Mutating a minibinder against a Rieske domain-containing protein

The target is a bacterial Rieske domain-containing protein with this sequence: MTQYFQVAKTSDIPSGERKRIELNGERISIFNIDGEFFAIYDQCPHKKTAPLIRGTLNEVGVKCPNHGYRFDLKTGECDRGERFNTRVYPIKIVEGNILIGPASKCENQ

The starting binder has this sequence: QLSYYDQLEAIVETLPSESQQIAFFQSTMEALHKRYDLKKAGKDKSFEELFIKAAEEKDPKNAELFKKHVKENPEALKKVVEDYEKDEQ

This is the structural model for those sequences.
Amino acid sequence: MTQYFQVAKTSDIPSGERKRIELNGERISIFNIDGEFFAIYDQCPHKKTAPLIRGTLNEVGVKCPNHGYRFDLKTGECDRGERFNTRVYPIKIVEGNILIGPASKCENQ
Amino acid sequence: QLSYYDQLEAIVETLPSESQQIAFFQSTMEALHKRYDLKKAGKDKSFEELFIKAAEEKDPKNAELFKKHVKENPEALKKVVEDYEKDEQ
């Protein structure tokens, strides 16, 4: 059974802004890009686990603030190799509420 | 023991806006990397000098605010620098 959790309101995260939430012991970064919401695991999988919430947005992607690894916010794919791919979370918007579902299956090898 | 990222988060969270927090964090990371690389090359530049240069490039309108914030958090940033360098060794 797929379970979604209400984590924020759309009004809490205006276009171009972001918010980090905690869900089931995980920190998750939510980005609003031109009215569309994306959720990604906050810890950069490359060394040191730098927080992606502090990264630079580049189109529909985020660059880690440590070494600039770029993650696609739709897929979790890293521009430096698939072994650095990370997980993204599906989002549903229901009556102005942001709901997050289970993470994508992404291998960190 | 808190990672130096968590220690840095505590410093940046007191800045009033999200964009300032991001720019300060990124300026710190750039300064840490440059200082570490310079030390490996036998050179010694202060963290503050490298931070100021990075801050002026990333967010020039807030660079003076960031300089003040560095001066207001001297012990916390010293620990961030020290822990970064230990972790990189």

All structures and binding effects described here are computed predictions, and none has been measured.

1. Problem: What happens with isoleucine in place of Glu9, in the binder's first helix? Solution: The mutation is expected to reduce affinity greatly relative to the reference, the best design so far and here the starting one. Glu9 forms salt bridges with target Arg20 and Arg54, which isoleucine cannot do. The mutant has no reliable modelled pose, so that loss is only a likely cause.

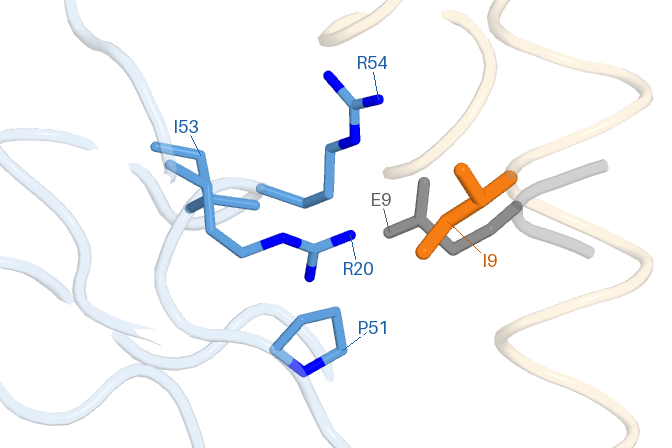
Isoleucine in place of Glu9 near target Arg20 and Arg54, with the old side chain gray, the new one orange and target residues blue. Each close-up shows one of several predicted models, with close polar atoms joined by dashes; the description keeps to bonds found in a majority of the models.

2. Problem: What about glutamate in place of Tyr5, in the same helix? Solution: This is expected to enhance affinity, and the mutant becomes the reference. Tyrosine lies along the target loop from Lys48 to Pro51 and hydrogen-bonds to Asn66. Glutamate covers less of the loop but bonds to both Thr49 and Asn66, suggesting that polar contacts suit this spot. Binder Tyr4 also gains a hydrogen bond to target Asn66, and Glu13 a salt bridge to target Arg20, while Asp87 loses its bridge to target Lys48.

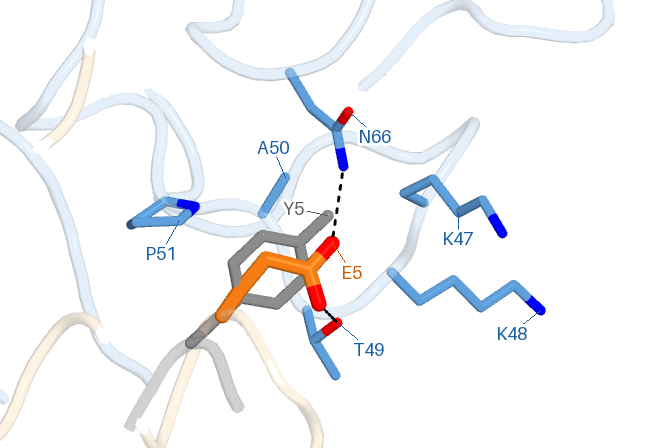
Glutamate in place of Tyr5, with target Thr49, Ala50 and Asn66.

3. Problem: How does the binder fare with alanine in place of Phe25, in its second helix? Solution: A large reduction in affinity is expected. The phenylalanine ring rests against target Pro51, Arg54 and Pro65. No dependable pose emerges with alanine, whose methyl group is probably too small to cover that surface.

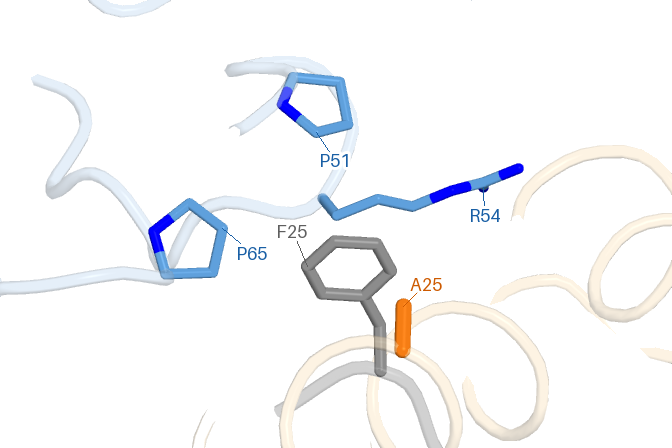
Alanine in place of Phe25, with target Pro51, Arg54 and Pro65.

4. Problem: What follows from glutamine in place of Glu13, in the first helix? Solution: Affinity is expected to stay about the same, and the reference stands. The salt bridge to target Arg20 gives way to glancing contact with Arg20 and Arg54, and binder Glu88 loses a bridge to target Lys47. Both bridges appear dispensable.

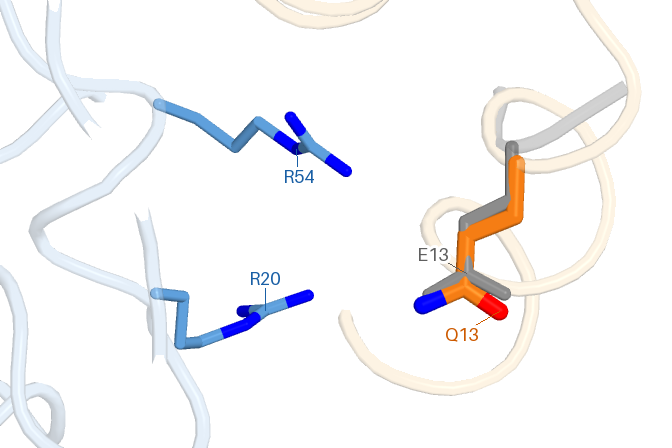
Glutamine in place of Glu13, with target Arg20 and Arg54.

5. Problem: What is the effect of threonine in place of Ile22, in the second helix? Solution: Enhanced affinity is expected, making this the new reference. Isoleucine packs against target Arg18 and Arg54. Threonine gives up Arg18 but adds a hydrogen bond to Arg54 while still packing on it, a pairing that may explain the gain. Binder Glu5 also gains a salt bridge to target Lys47, and Gln26 and Glu88 form hydrogen bonds to the target's Gly55 backbone and His67, respectively.

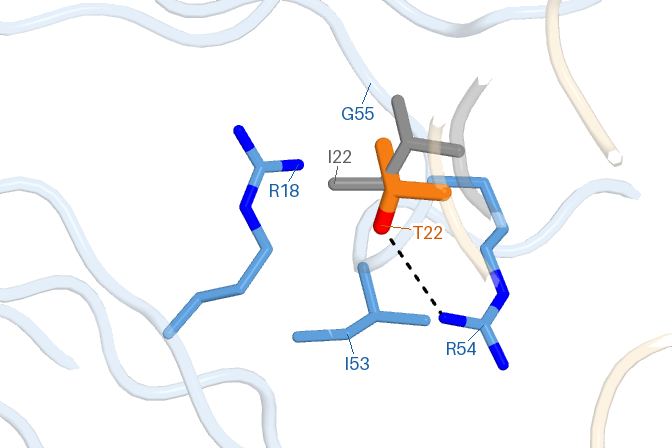
Threonine in place of Ile22, with target Arg18 and Arg54.

6. Problem: What does aspartate in place of Ser3, in the binder's opening loop, do? Solution: It is expected to reduce affinity. Aspartate keeps serine's packing on target Thr49 and adds a hydrogen bond, but binder Glu9 stops packing on target Pro51 and Arg54. The local gain may come at the cost of the fit farther along.

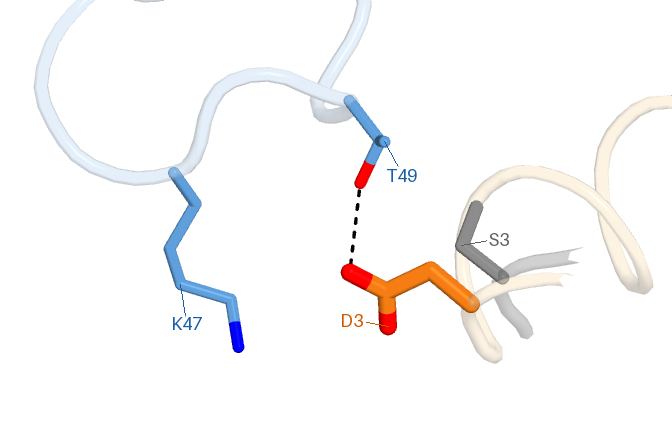
Aspartate in place of Ser3, with target Lys47 and Thr49.

7. Problem: Suppose the second helix carries valine in place of Gln26? Solution: Affinity is expected to fall sharply. Glutamine hydrogen-bonds to the target backbone at Arg54 and Gly55, whereas the shorter, nonpolar valine only grazes Arg54, Thr56 and Pro65. Binder Glu5 also loses its salt bridge to target Lys47, hinting that the backbone bonds steady the wider interface.

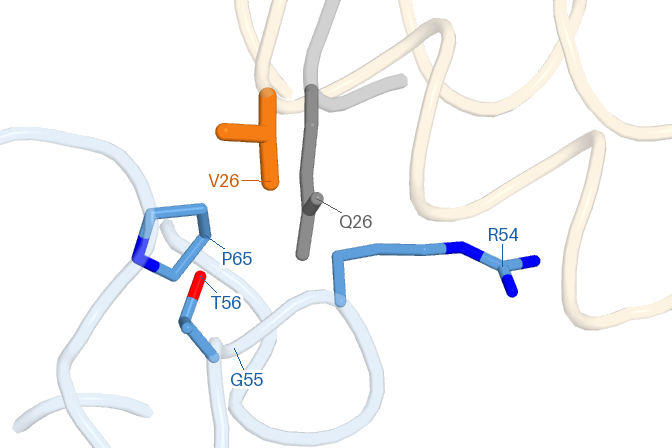
Valine in place of Gln26, with target Arg54, Gly55, Thr56 and Pro65.

8. Problem: How does lysine in place of Glu5 compare? Solution: This mutant is expected to have much lower affinity. Lysine packs on target Lys48, Thr49 and Ala50 but loses the salt bridge to Lys47 and the hydrogen bonds to Thr49 and Asn66. Binder Asp87 loses its own bridge to target Lys47. A positive charge probably sits poorly beside the target's lysines.

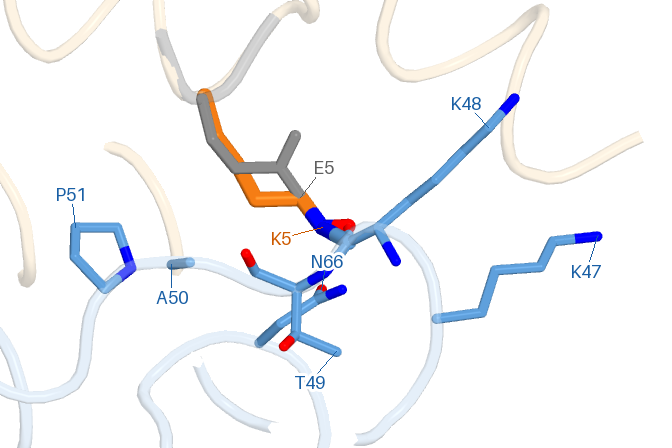
Lysine in place of Glu5, with target Lys47, Lys48, Thr49 and Asn66.

9. Problem: What comes of tyrosine in place of Met29, in the second helix? Solution: The mutation is expected to reduce affinity substantially. Methionine packs on target Asn66, and tyrosine reaches Pro65 as well. However, binder Ser3 loses contact with target Thr49, and Glu5 with target Lys47, so the bulky ring may displace the binder's first helix.

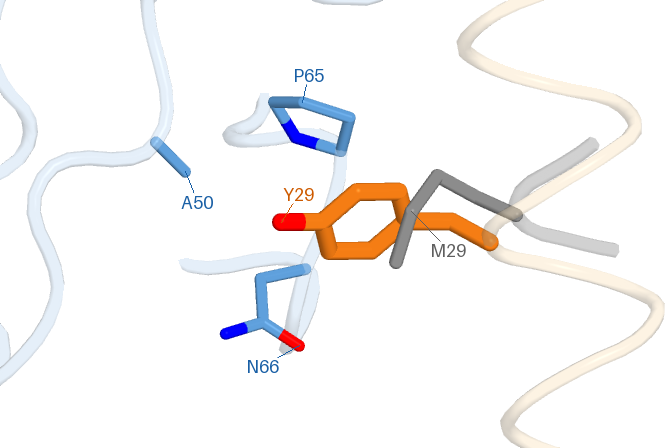
Tyrosine in place of Met29, with target Ala50, Pro65 and Asn66.

10. Problem: And methionine in place of Tyr4, in the first helix? Solution: Affinity is expected to rise, and the mutation is carried forward. Tyrosine's hydrogen bond to target Asn66 disappears, and methionine just brushes Lys47 and Asn66. Binder Met29 gains packing on target Pro65, and Asp87 on target Lys47, but other contacts go, including Glu88's salt bridge to that lysine. These changes do not clearly explain the improvement.

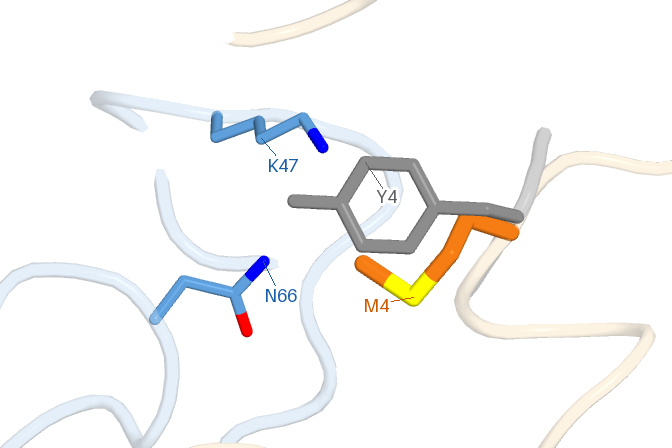
Methionine in place of Tyr4, with target Lys47 and Asn66.

11. Problem: What results from isoleucine in place of Glu5? Solution: A steep drop in affinity is expected. Isoleucine retains packing on target Thr49, Ala50 and Pro51, but not the salt bridge to Lys47 or the hydrogen bonds to Thr49 and Asn66. Binder Asp87 also loses its hold on target Lys47. With tyrosine and lysine also trailing glutamate, packing seems no substitute for the carboxylate.

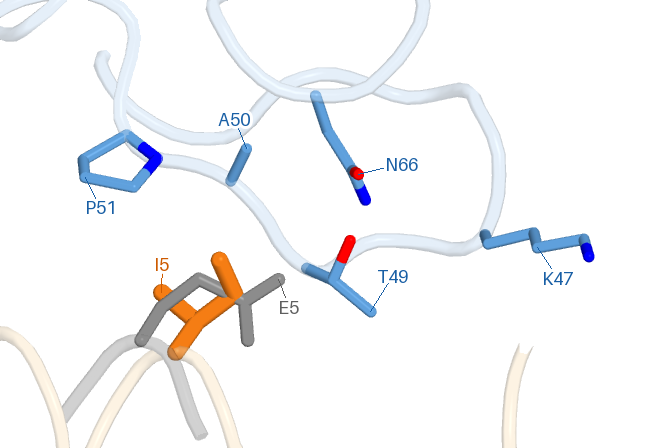
Isoleucine in place of Glu5, with target Lys47, Thr49, Pro51 and Asn66.

12. Problem: What happens with proline in place of Thr22? Solution: This is expected to reduce affinity severely. Proline touches target Arg18 but loses both the hydrogen bond and the packing with Arg54, and new packing by binder Gln21 on that arginine apparently cannot compensate. Lacking a backbone amide hydrogen, proline may also distort the helix.

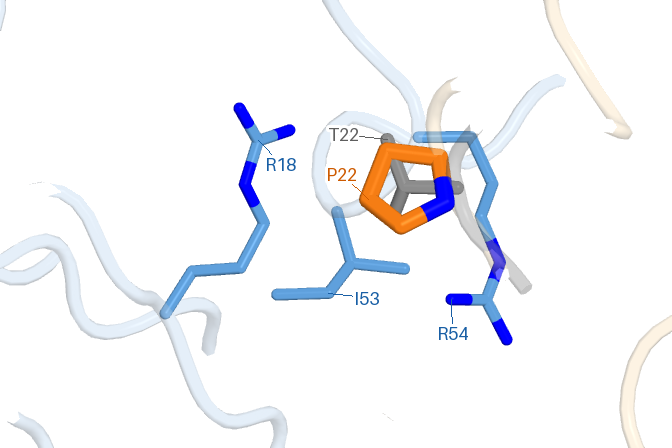
Proline in place of Thr22, with target Arg18 and Arg54.

13. Problem: What about asparagine in place of Thr22? Solution: Lower affinity is expected. Asparagine keeps the hydrogen bond to target Arg54 but not the packing, and binder Glu18 loses contact with target Arg18. Threonine probably leads here because it alone, of the residues tried, both bonds to and packs on Arg54.

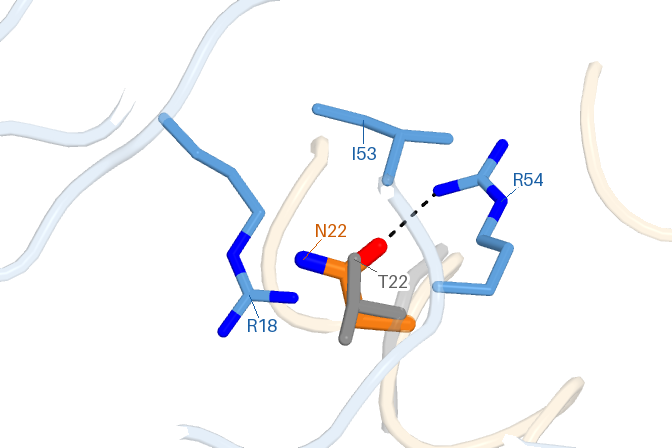
Asparagine in place of Thr22, with target Arg18 and Arg54.

14. Problem: How does proline in place of Glu9 fare? Solution: Affinity is expected to be greatly reduced. Proline makes no lasting target contact, forfeiting the salt bridges to Arg20 and Arg54, and may disrupt the first helix. Binder Glu13 picks up target Arg20, but Glu5 loses its links to target Lys47 and Thr49.

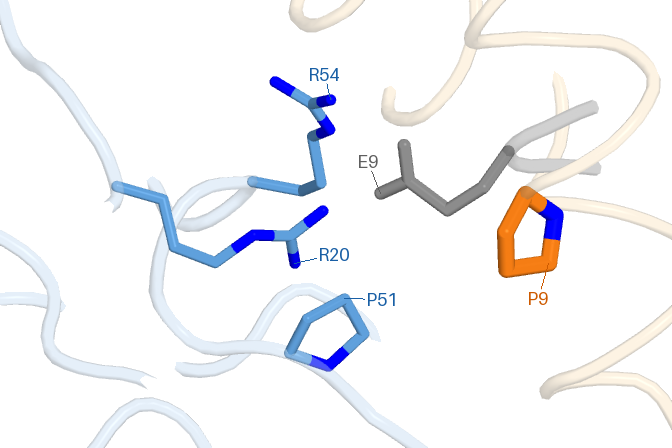
Proline in place of Glu9, with target Arg20, Pro51 and Arg54.

15. Problem: What is the effect of tyrosine in place of Glu18, in the binder's second helix? Solution: The mutation is expected to reduce affinity. Glutamate packs on target Arg18, while tyrosine instead meets Lys19 and Ile53 and hydrogen-bonds to the Arg20 backbone. Despite those new contacts, a negative charge may suit this basic strand better.

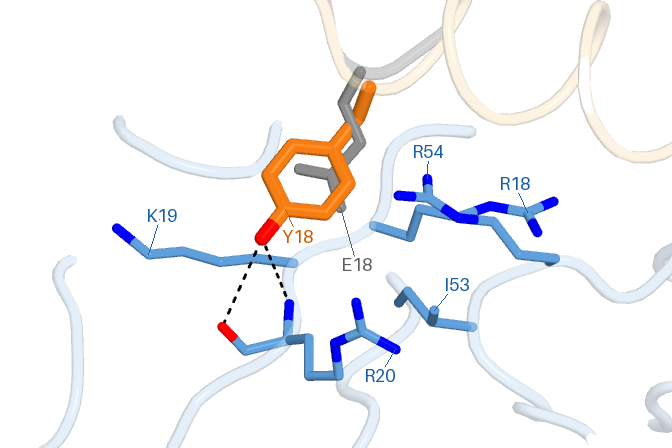
Tyrosine in place of binder Glu18, with target Arg18, Lys19, Arg20 and Ile53.

16. Problem: What does arginine in place of Glu9 do? Solution: Far weaker binding is expected. No trustworthy pose is found, but arginine would presumably repel target Arg20 and Arg54, which glutamate bridges. Together with isoleucine and proline, it points to a need for negative charge here.

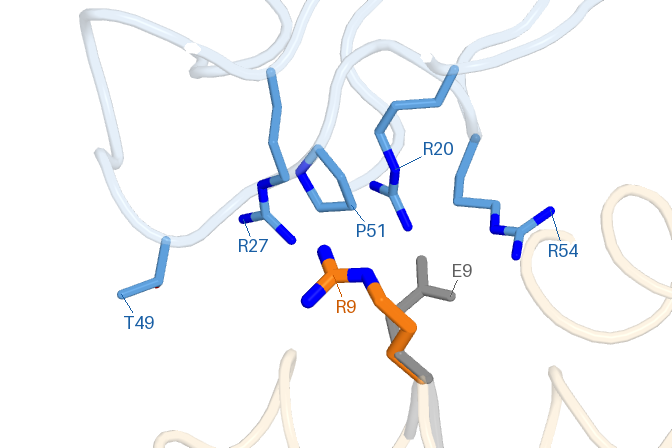
Arginine in place of Glu9, laid onto the earlier design's pose, with target Arg20, Arg27 and Arg54.

17. Problem: What follows from arginine in place of the binder's Glu18? Solution: It is expected to reduce affinity greatly. The new side chain hydrogen-bonds to the target backbone at Asp12 and Arg18 and packs on Lys19, replacing glutamate's packing on Arg18. Binder Asp87 also stops packing on target Lys47. Repulsion from the basic strand could explain a larger loss than with neutral tyrosine.

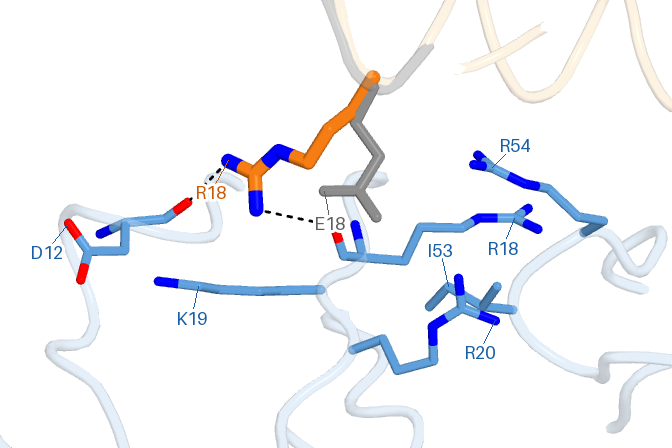
Arginine in place of binder Glu18, with target Asp12, Arg18, Lys19 and Arg20.

The best design is mutant 10, with methionine in place of Tyr4, glutamate in place of Tyr5 and threonine in place of Ile22. Its interface is confidently modelled, and its expected affinity is far higher than at the start.

Its sequence is: QLSMEDQLEAIVETLPSESQQTAFFQSTMEALHKRYDLKKAGKDKSFEELFIKAAEEKDPKNAELFKKHVKENPEALKKVVEDYEKDEQ

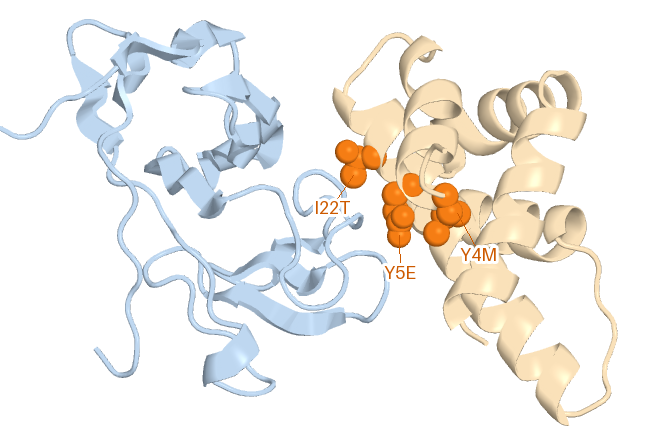
The final complex, with the target pale blue, the binder pale orange and side chains that differ from the start as orange spheres.

The predictions favor a binder that meets this basic surface with well-placed acids: Glu9 against target Arg20 and Arg54, Glu5 against target Lys47, Thr49 and Asn66, and Glu18 beside target Arg18. The charge at binder position 13 seems optional. Around target Arg54, they favor a small side chain that both bonds and packs at binder position 22, a large hydrophobic ring at 25, and a polar group that reaches the target backbone at 26. Methionine is preferred to tyrosine at binder positions 4 and 29. The predictions argue against positive charge at binder positions 5, 9 and 18, purely nonpolar side chains at 5, 9 and 26, proline at 9 and 22, and aspartate at 3.